The target was a bacterial TerB family tellurite resistance protein, or possibly one domain of it: MLKKIKAFFDAHLLPDADAAQADGEHRTRLAVAALLLEMMQMDGDISAEERAAVETAVLTCFDLTSEETSALLALAEAERRDATDYFQFTSLINASYSPEQKVRLVEALWHIAYADEGLHRHEEHLARKLADLLHVPHGAFIAAKMKAAG

The starting design was a 67-residue minibinder: SEELKLEVLHAYILRFAFRRMGRQVVRDYLRTGEGTPEDVERDYNSYMSLARKKYRVAQRLMKELQQ

The predicted pose of the binder on its target:
């Protein structure tokens, strides 16, 4: 599973062609889309309505080409039965994101966590766990939390 | 906007992460026996409630993005 996903990212995210350097934002979007689709497939228990909503969000929010969308959906379907229990998406993020992008991801998680009703114990636990798996330094993690708290 | 697109995606990521964590709480209890069934059920229900909230956030943000 991780080998197939890594190969997909290497084929689509690494600038092996002369033009690939121009779209670092596109590669980041593709990495996030792949992680979301993997997490959805690993869940295994979502309704057809939610699956369709997620797929629509991926197409709308990621600006993927038709070829990229088909490749991601085929990859996600092929991998759904091999999923492990743990945050598989952290391996893809660590391979694809710069340290600065990882900090921004953690910061975005804190913003979402505070937006609903303030911080919940489980949201703080999740954010810390993700930051550890992404190797975000403790100082950056705390700074992101304080920034989101306002 | 690009920020709004990322917020949608992060909300969905949190939804599935919370569902996974809720299931993990139950699996850890069954594997180790540590804790009480009441604490485990409370934590599970809390994670699943957070996951539902994040689904609603994602749906709201998608509506904003599509306007």
């Amino acid at each position: 599973m991780l080998k197939k996903i890594k190969a997909f990212f290497d084929a689509h995210l690494l600038p092996d062609a002369d033009a690939a350097q121009a779209d670092g934002e596109h590669r980041t979007r593709l990495a996030v889309a792949a992680l979301l689709l993997e997490m959805m497939q690993m869940d295994g228990d979502i309704s057809a309505e939610e699956r369709a909503a997620v797929e629509t969000a991926v197409l709308t929010c990621f600006d993927l080409t038709s070829e990229e969308t088909s490749a991601l959906l085929a990859l996600a379907e092929a991998e759904r039965r091999d999923a492990t229990d743990y945050f598989q998406f952290t391996s893809l993020i660590n391979a694809s994101y710069s340290p600065e992008q990882k900090v921004r991801l953690v910061e975005a998680l804190w913003h979402i966590a505070y937006a609903d009703e303030g911080l919940h114990r489980h949201e703080e636990h999740l954010a810390r766990k993700l930051a550890d798996l992404l190797h975000v330094p403790h100082g950056a993690f705390i700074a992101a939390k304080m920034k989101a708290a306002g | 906007s690009e920020e709004l697109k990322l917020e949608v995606l992060h909300a969905y990521i949190l939804r599935f992460a919370f569902r996974r964590m809720g299931r993990q709480v139950v699996r850890d209890y069954l594997r180790t026996g540590e804790g009480t069934p009441e604490d485990v059920e409370r934590d599970y229900n809390s994670y699943m409630s957070l996951a539902r909230k994040k689904y609603r956030v994602a749906q709201r943000l998608m509506k904003e993005l599509q306007q």

The target site was largely helical. It combined nonpolar residues, including L36, M39, L105, I112 and L130, with acidic patches around D43, D45 and E50 and around D116, E117 and E123. All structures and binding effects were computed, not measured. Each step mutated the reference, the best design so far, and was judged against it. The first reference was the starting design, which could not be placed reliably on the target.

Step 1 changed Y to L at position 12 and R to V at position 23 in the binder's first helix, and Y to I at position 55 in its second: a worse predicted binder. Neither version had a dependable pose, so contacts could not explain the loss.

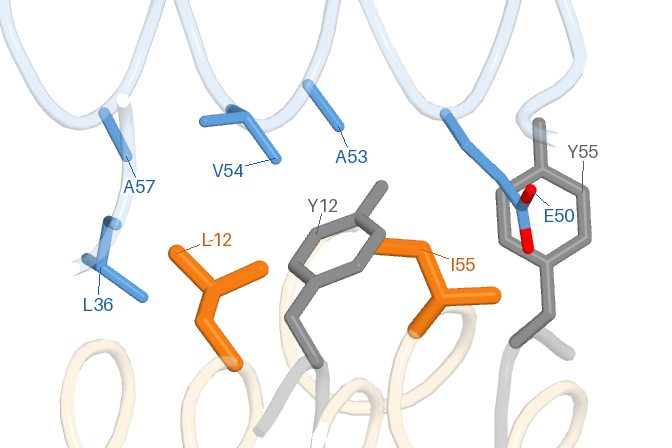
Y to L at position 12 and Y to I at position 55, with target L36, E50 and A57; old side chains are gray, new ones orange and target residues blue. These views use one predicted model apiece and draw its polar contacts as dashes; the text counts only contacts that most of the models share.

Step 2, R to E at position 23, made little difference to predicted complex formation. The charge was reversed, but with the placement still uncertain, neither side chain had an identifiable partner.

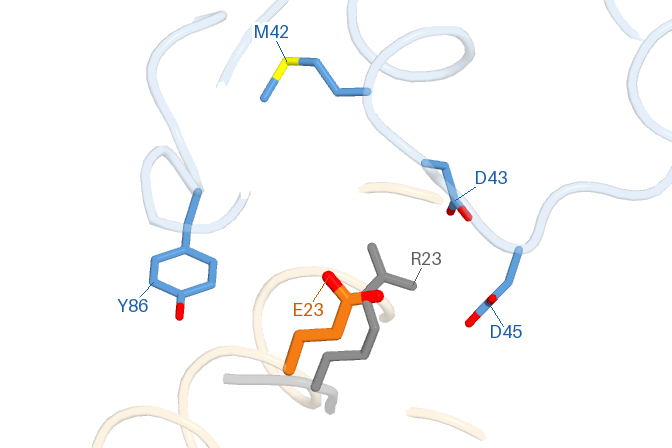
R to E at position 23, with target D43 and D45.

In step 3, R to K at position 20 in the first helix was roughly neutral for modelled binding. The positive charge was preserved, and the pose remained unresolved.

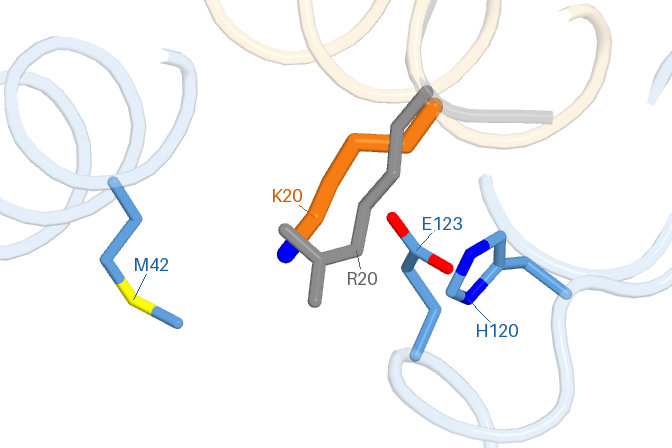
R to K at position 20, with target M42, H120 and E123, the old binder superimposed on the new pose.

Step 4 changed F to V at position 16 in the first helix: a worse binder by prediction. An aromatic ring gave way to a small branched group, though no trustworthy contacts showed what was lost.

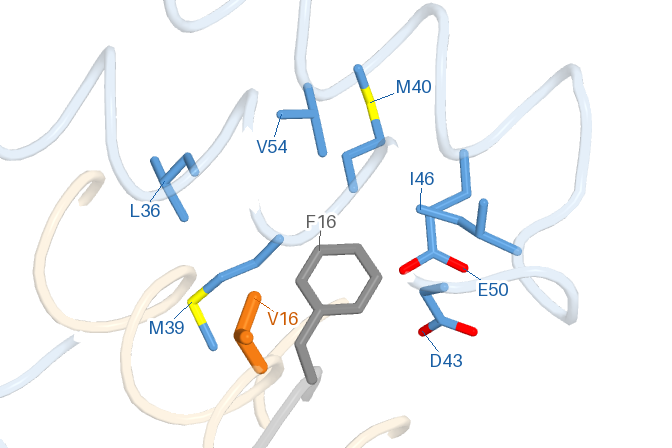
F to V at position 16, with target L36, M39 and M40.

Step 5 combined E to G at position 7, I to A at position 13 and R to L at position 20, with a loss in predicted complex formation. Glycine may have loosened the first helix, but there was no firm pose to interpret.

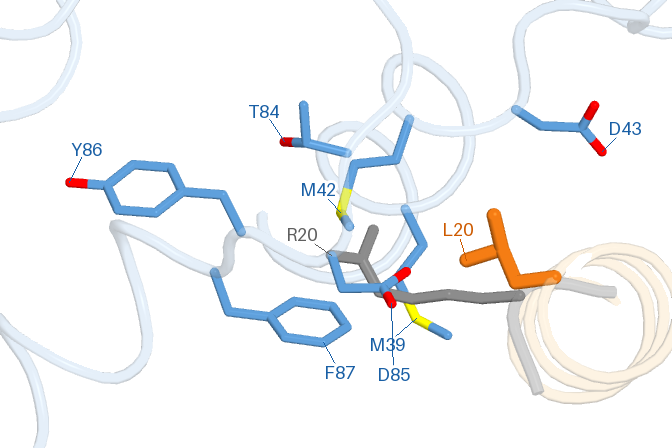
R to L at position 20, with target M42, D43 and Y86.

In step 6, H to Q at position 10 had little influence on expected binding. This polar exchange in the first helix left the placement unsettled, and the starting design remained the reference.

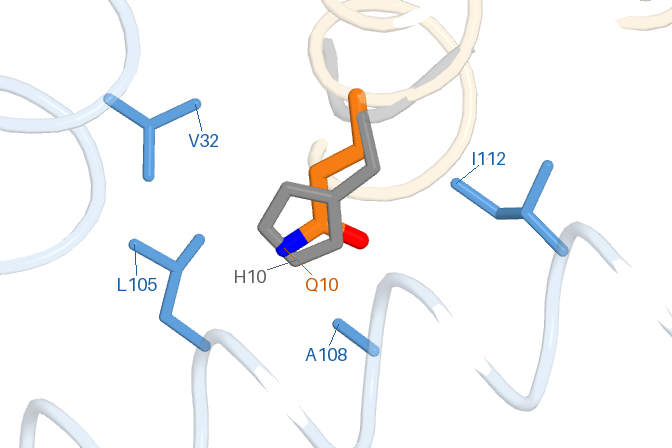
H to Q at position 10, with target V32, L105 and A108.

Step 7 changed K to A at position 54 and L to K at position 61 in the second helix: a far better predicted binder. A defined pose emerged, with binder A54 against target I112, while binder K61 had no lasting partner. A methyl group plausibly suited this nonpolar spot better than a long, charged lysine, although neither mutation was tested alone. Both entered the reference.

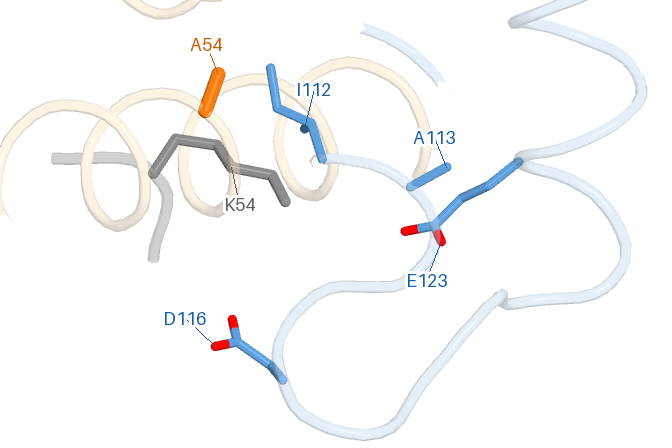
K to A at position 54, with target I112, A113 and D116.

Step 8 combined F to H at position 16, R to N at position 23 and M to E at position 62, with a large loss in computed complex formation. The phenylalanine had nestled among target L36, M39, M40, D43, I46, E50 and V54; histidine kept only M39 and D43, despite hydrogen bonding to the M39 backbone. Asparagine gave up the arginine's salt bridges to target D43 and D45. In the second helix, methionine had rested on target T56, A57 and T60, a surface that glutamate merely grazed. Lost packing and lost charge pairing could both have contributed.

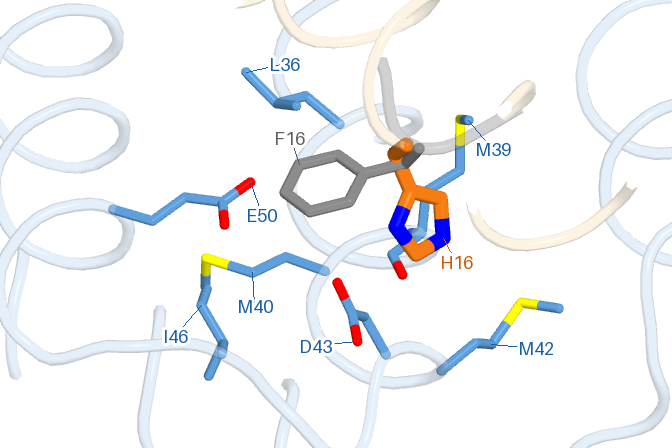
F to H at position 16, with target L36, M39 and D43.

In step 9, I to V at position 13, R to L at position 19 and R to V at position 23 disfavored predicted binding. The shorter side chain at 13 still reached target L36 and M39, but not V32 or L35. Salt bridges from binder R19 to target D43 and E50 vanished, as did those of binder R23. The nonpolar replacements probably served this acidic patch poorly.

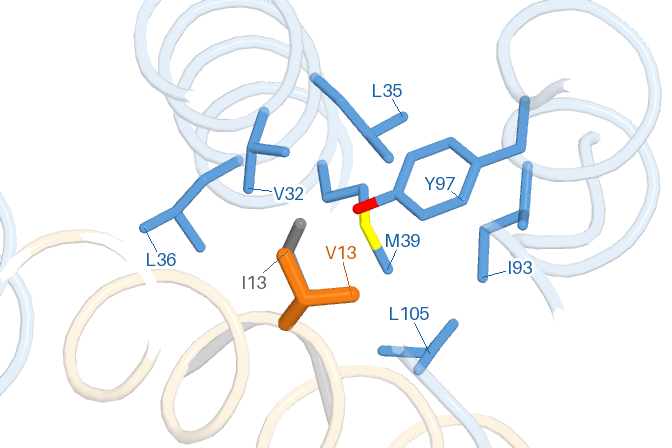
I to V at position 13, with target V32, L35, L36 and M39.

Step 10 changed Q to M at position 24 in the first helix: essentially no change in predicted binding. Glutamine had touched target Y86 and F87, and methionine met only Y86, suggesting that the F87 contact mattered little.

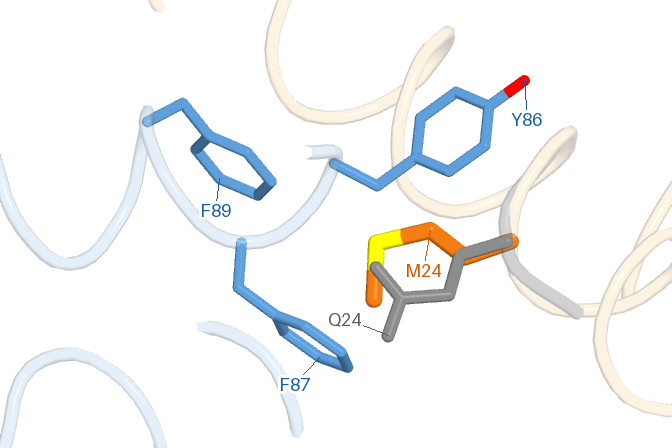
Q to M at position 24, with target Y86 and F87.

Step 11, S to R at position 49 in the second helix, brought a gain in predicted complex formation. Serine had hydrogen bonded to target E123. Arginine formed salt bridges with target E117 and E123 and a hydrogen bond with H120, its reach and charge apparently suiting this acidic patch. Elsewhere, binder R19 gained a hydrogen bond to the target D45 backbone, and binder K53 met target A113. The mutation was carried forward.

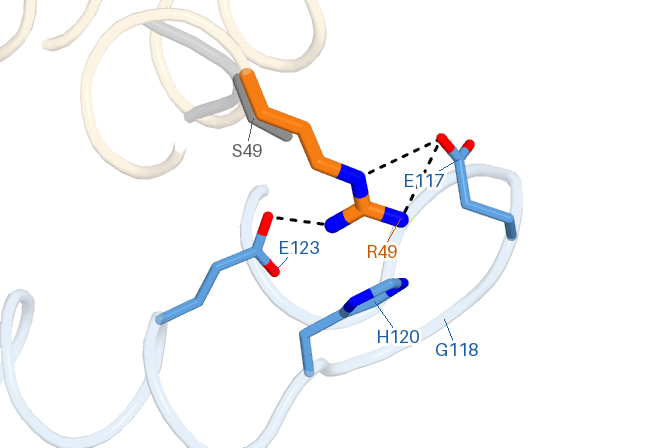
S to R at position 49, with target E117, H120 and E123.

In step 12, L to Q at position 9, H to K at position 10 and Y to W at position 47 favored modelled binding. Glutamine traded leucine's packing against target V32 and C61 for a hydrogen bond to the C61 backbone, retaining F62. Lysine lost histidine's hydrogen bond to target Y97 but lay along A108 as well as R104 and L105. In the second helix, the broader tryptophan ring extended from target L126 to L130. Added nonpolar burial may have helped, but no mutation was isolated, and all three entered the reference.

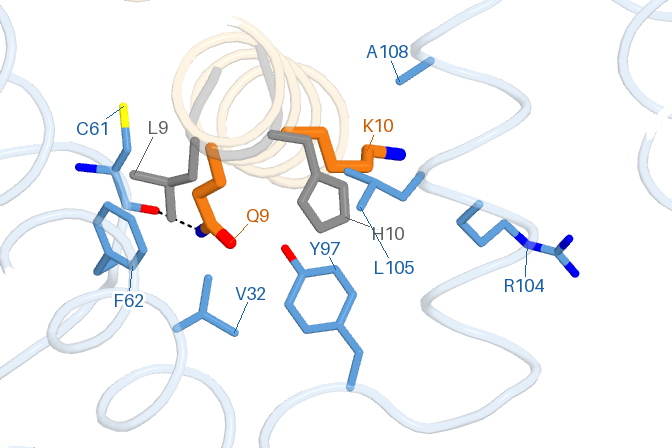
H to K at position 10 and L to Q at position 9, with target C61, F62, R104 and L105.

Step 13 changed V to I at position 8 in the first helix: no appreciable change in computed binding. Both side chains leaned on target C61, and the extra carbon found no new partner. Valine stayed.

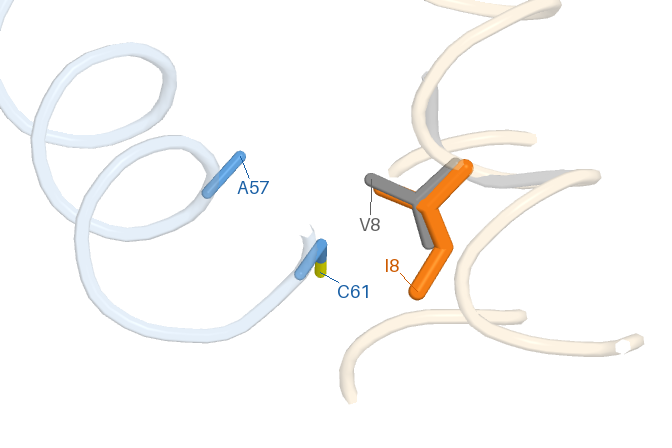
V to I at position 8, with target A57 and C61.

Step 14 combined R to A at position 15, A to W at position 17 and R to H at position 20, with little consequence for predicted complex formation. At 17, in the first helix, tryptophan reached beyond target F89 to I93, L130, L133 and L134, and hydrogen bonded to T90. However, position 15 lost its salt bridge to target E50, and position 20 its hydrogen bond to the target M42 backbone. Gains and losses may have cancelled, and the reference stood.

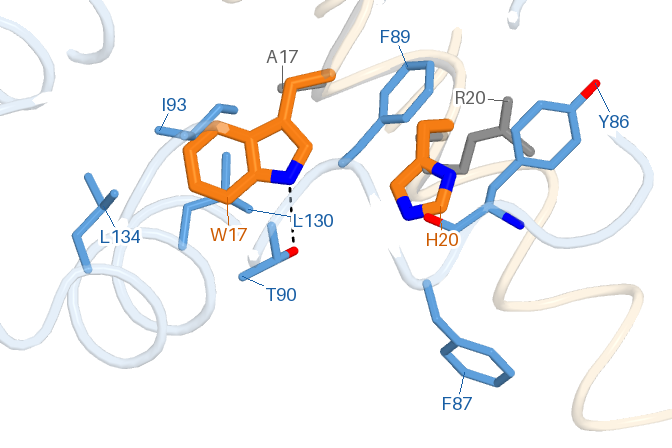
A to W at position 17 and R to H at position 20, with target Y86, F89, T90 and I93.

In step 15, W to I at position 47 strongly disfavored predicted binding. Isoleucine retained target L126 but lost L130, and binder Y12, I13 and F16 also shed some packing. This single mutation suggested that the large ring helped seat both helices.

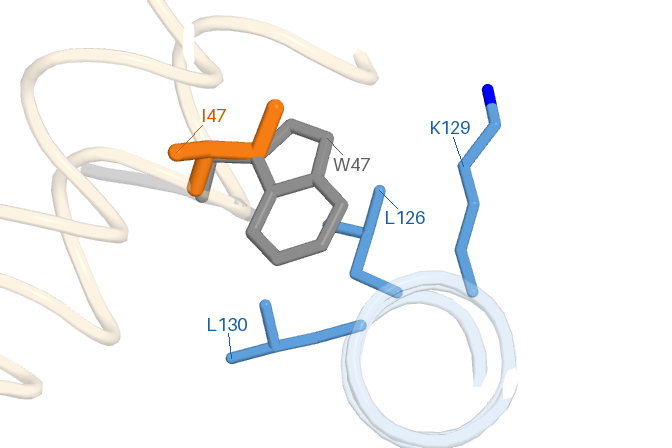
W to I at position 47, with target L126, K129 and L130.

Step 16 changed S to A at position 46 and R to E at position 56 in the second helix: a worse predicted binder. Position 46 only brushed the target in either form. At 56, salt bridges to target D116 and E117 gave way to a negative charge beside D116, making electrostatics the likelier cause.

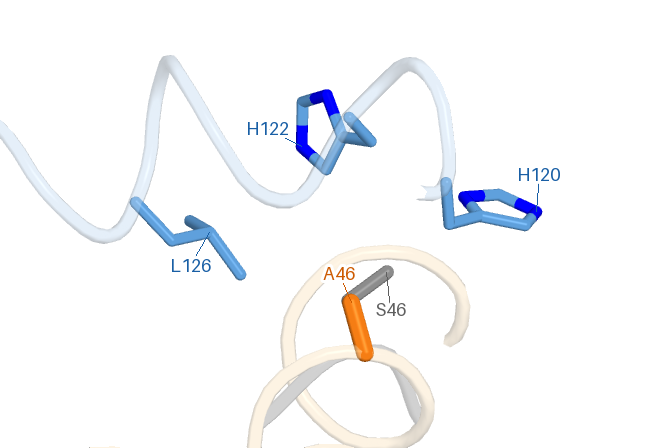
S to A at position 46, with target H122 and L126.

Step 17 combined F to R at position 18, R to A at position 27 and R to I at position 49, with a large loss in predicted complex formation. In the reference's first helix, F18 had lain against target L109, I112 and L130, and R27 against target Y86; binder R49 had paired with target E123. The variant could no longer be placed reliably. Putting a charge in the phenylalanine's nonpolar site was a plausible but unproven cause.

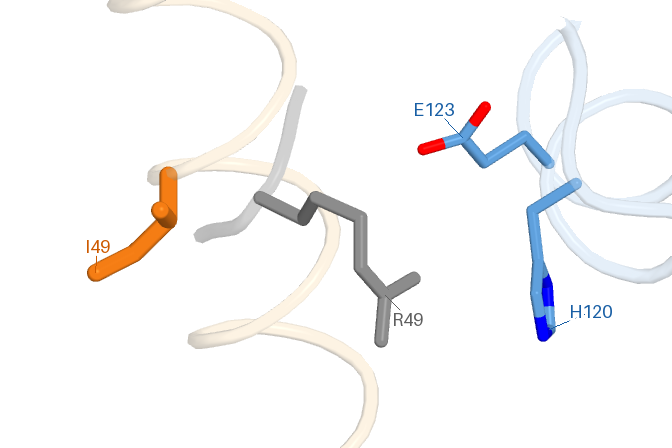
R to I at position 49, with target H120 and E123, the variant superimposed on the reference pose.

The best design, predicted to bind far better than the start, carried the mutations of steps 7, 11 and 12: SEELKLEVQKAYILRFAFRRMGRQVVRDYLRTGEGTPEDVERDYNSWMRLARKAYRVAQRKMKELQQ

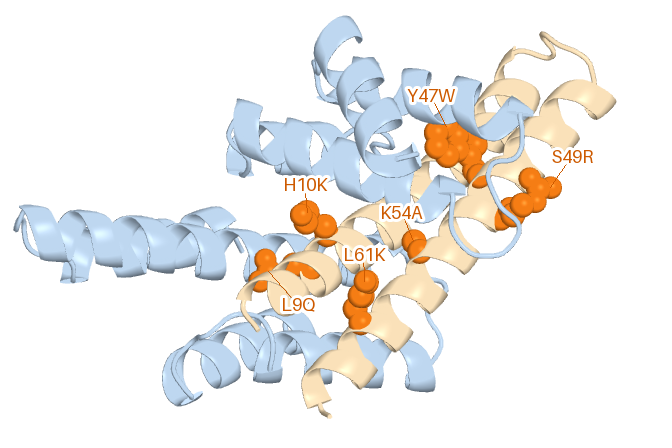
The final complex, with the target pale blue, the binder pale orange and side chains that differ from the start as orange spheres.

The predictions favored a binder with a nonpolar center and positively charged flanks. On its first helix, bulky Y12, I13 and F16 covered the surface around target L36, while L14 and F18 met target L109 and I112. On its second, the preferred design had a small residue at 54, methionine at 62 and, with direct support from a single mutation, a large aromatic ring at 47. Arginines at 19 and 23 matched target D43 and D45, and those at 49 and 56 matched the patch of target D116, E117 and E123, although only the benefit at 49 was isolated.

The predictions argued against shrinking the aromatic side chains at 16 and 47. Less directly, through combined mutations, they also argued against charges at 18, 54 or 62, and against neutral or acidic replacements for the arginines at 19, 23 and 56. Extra bulk at position 8 brought no computed advantage.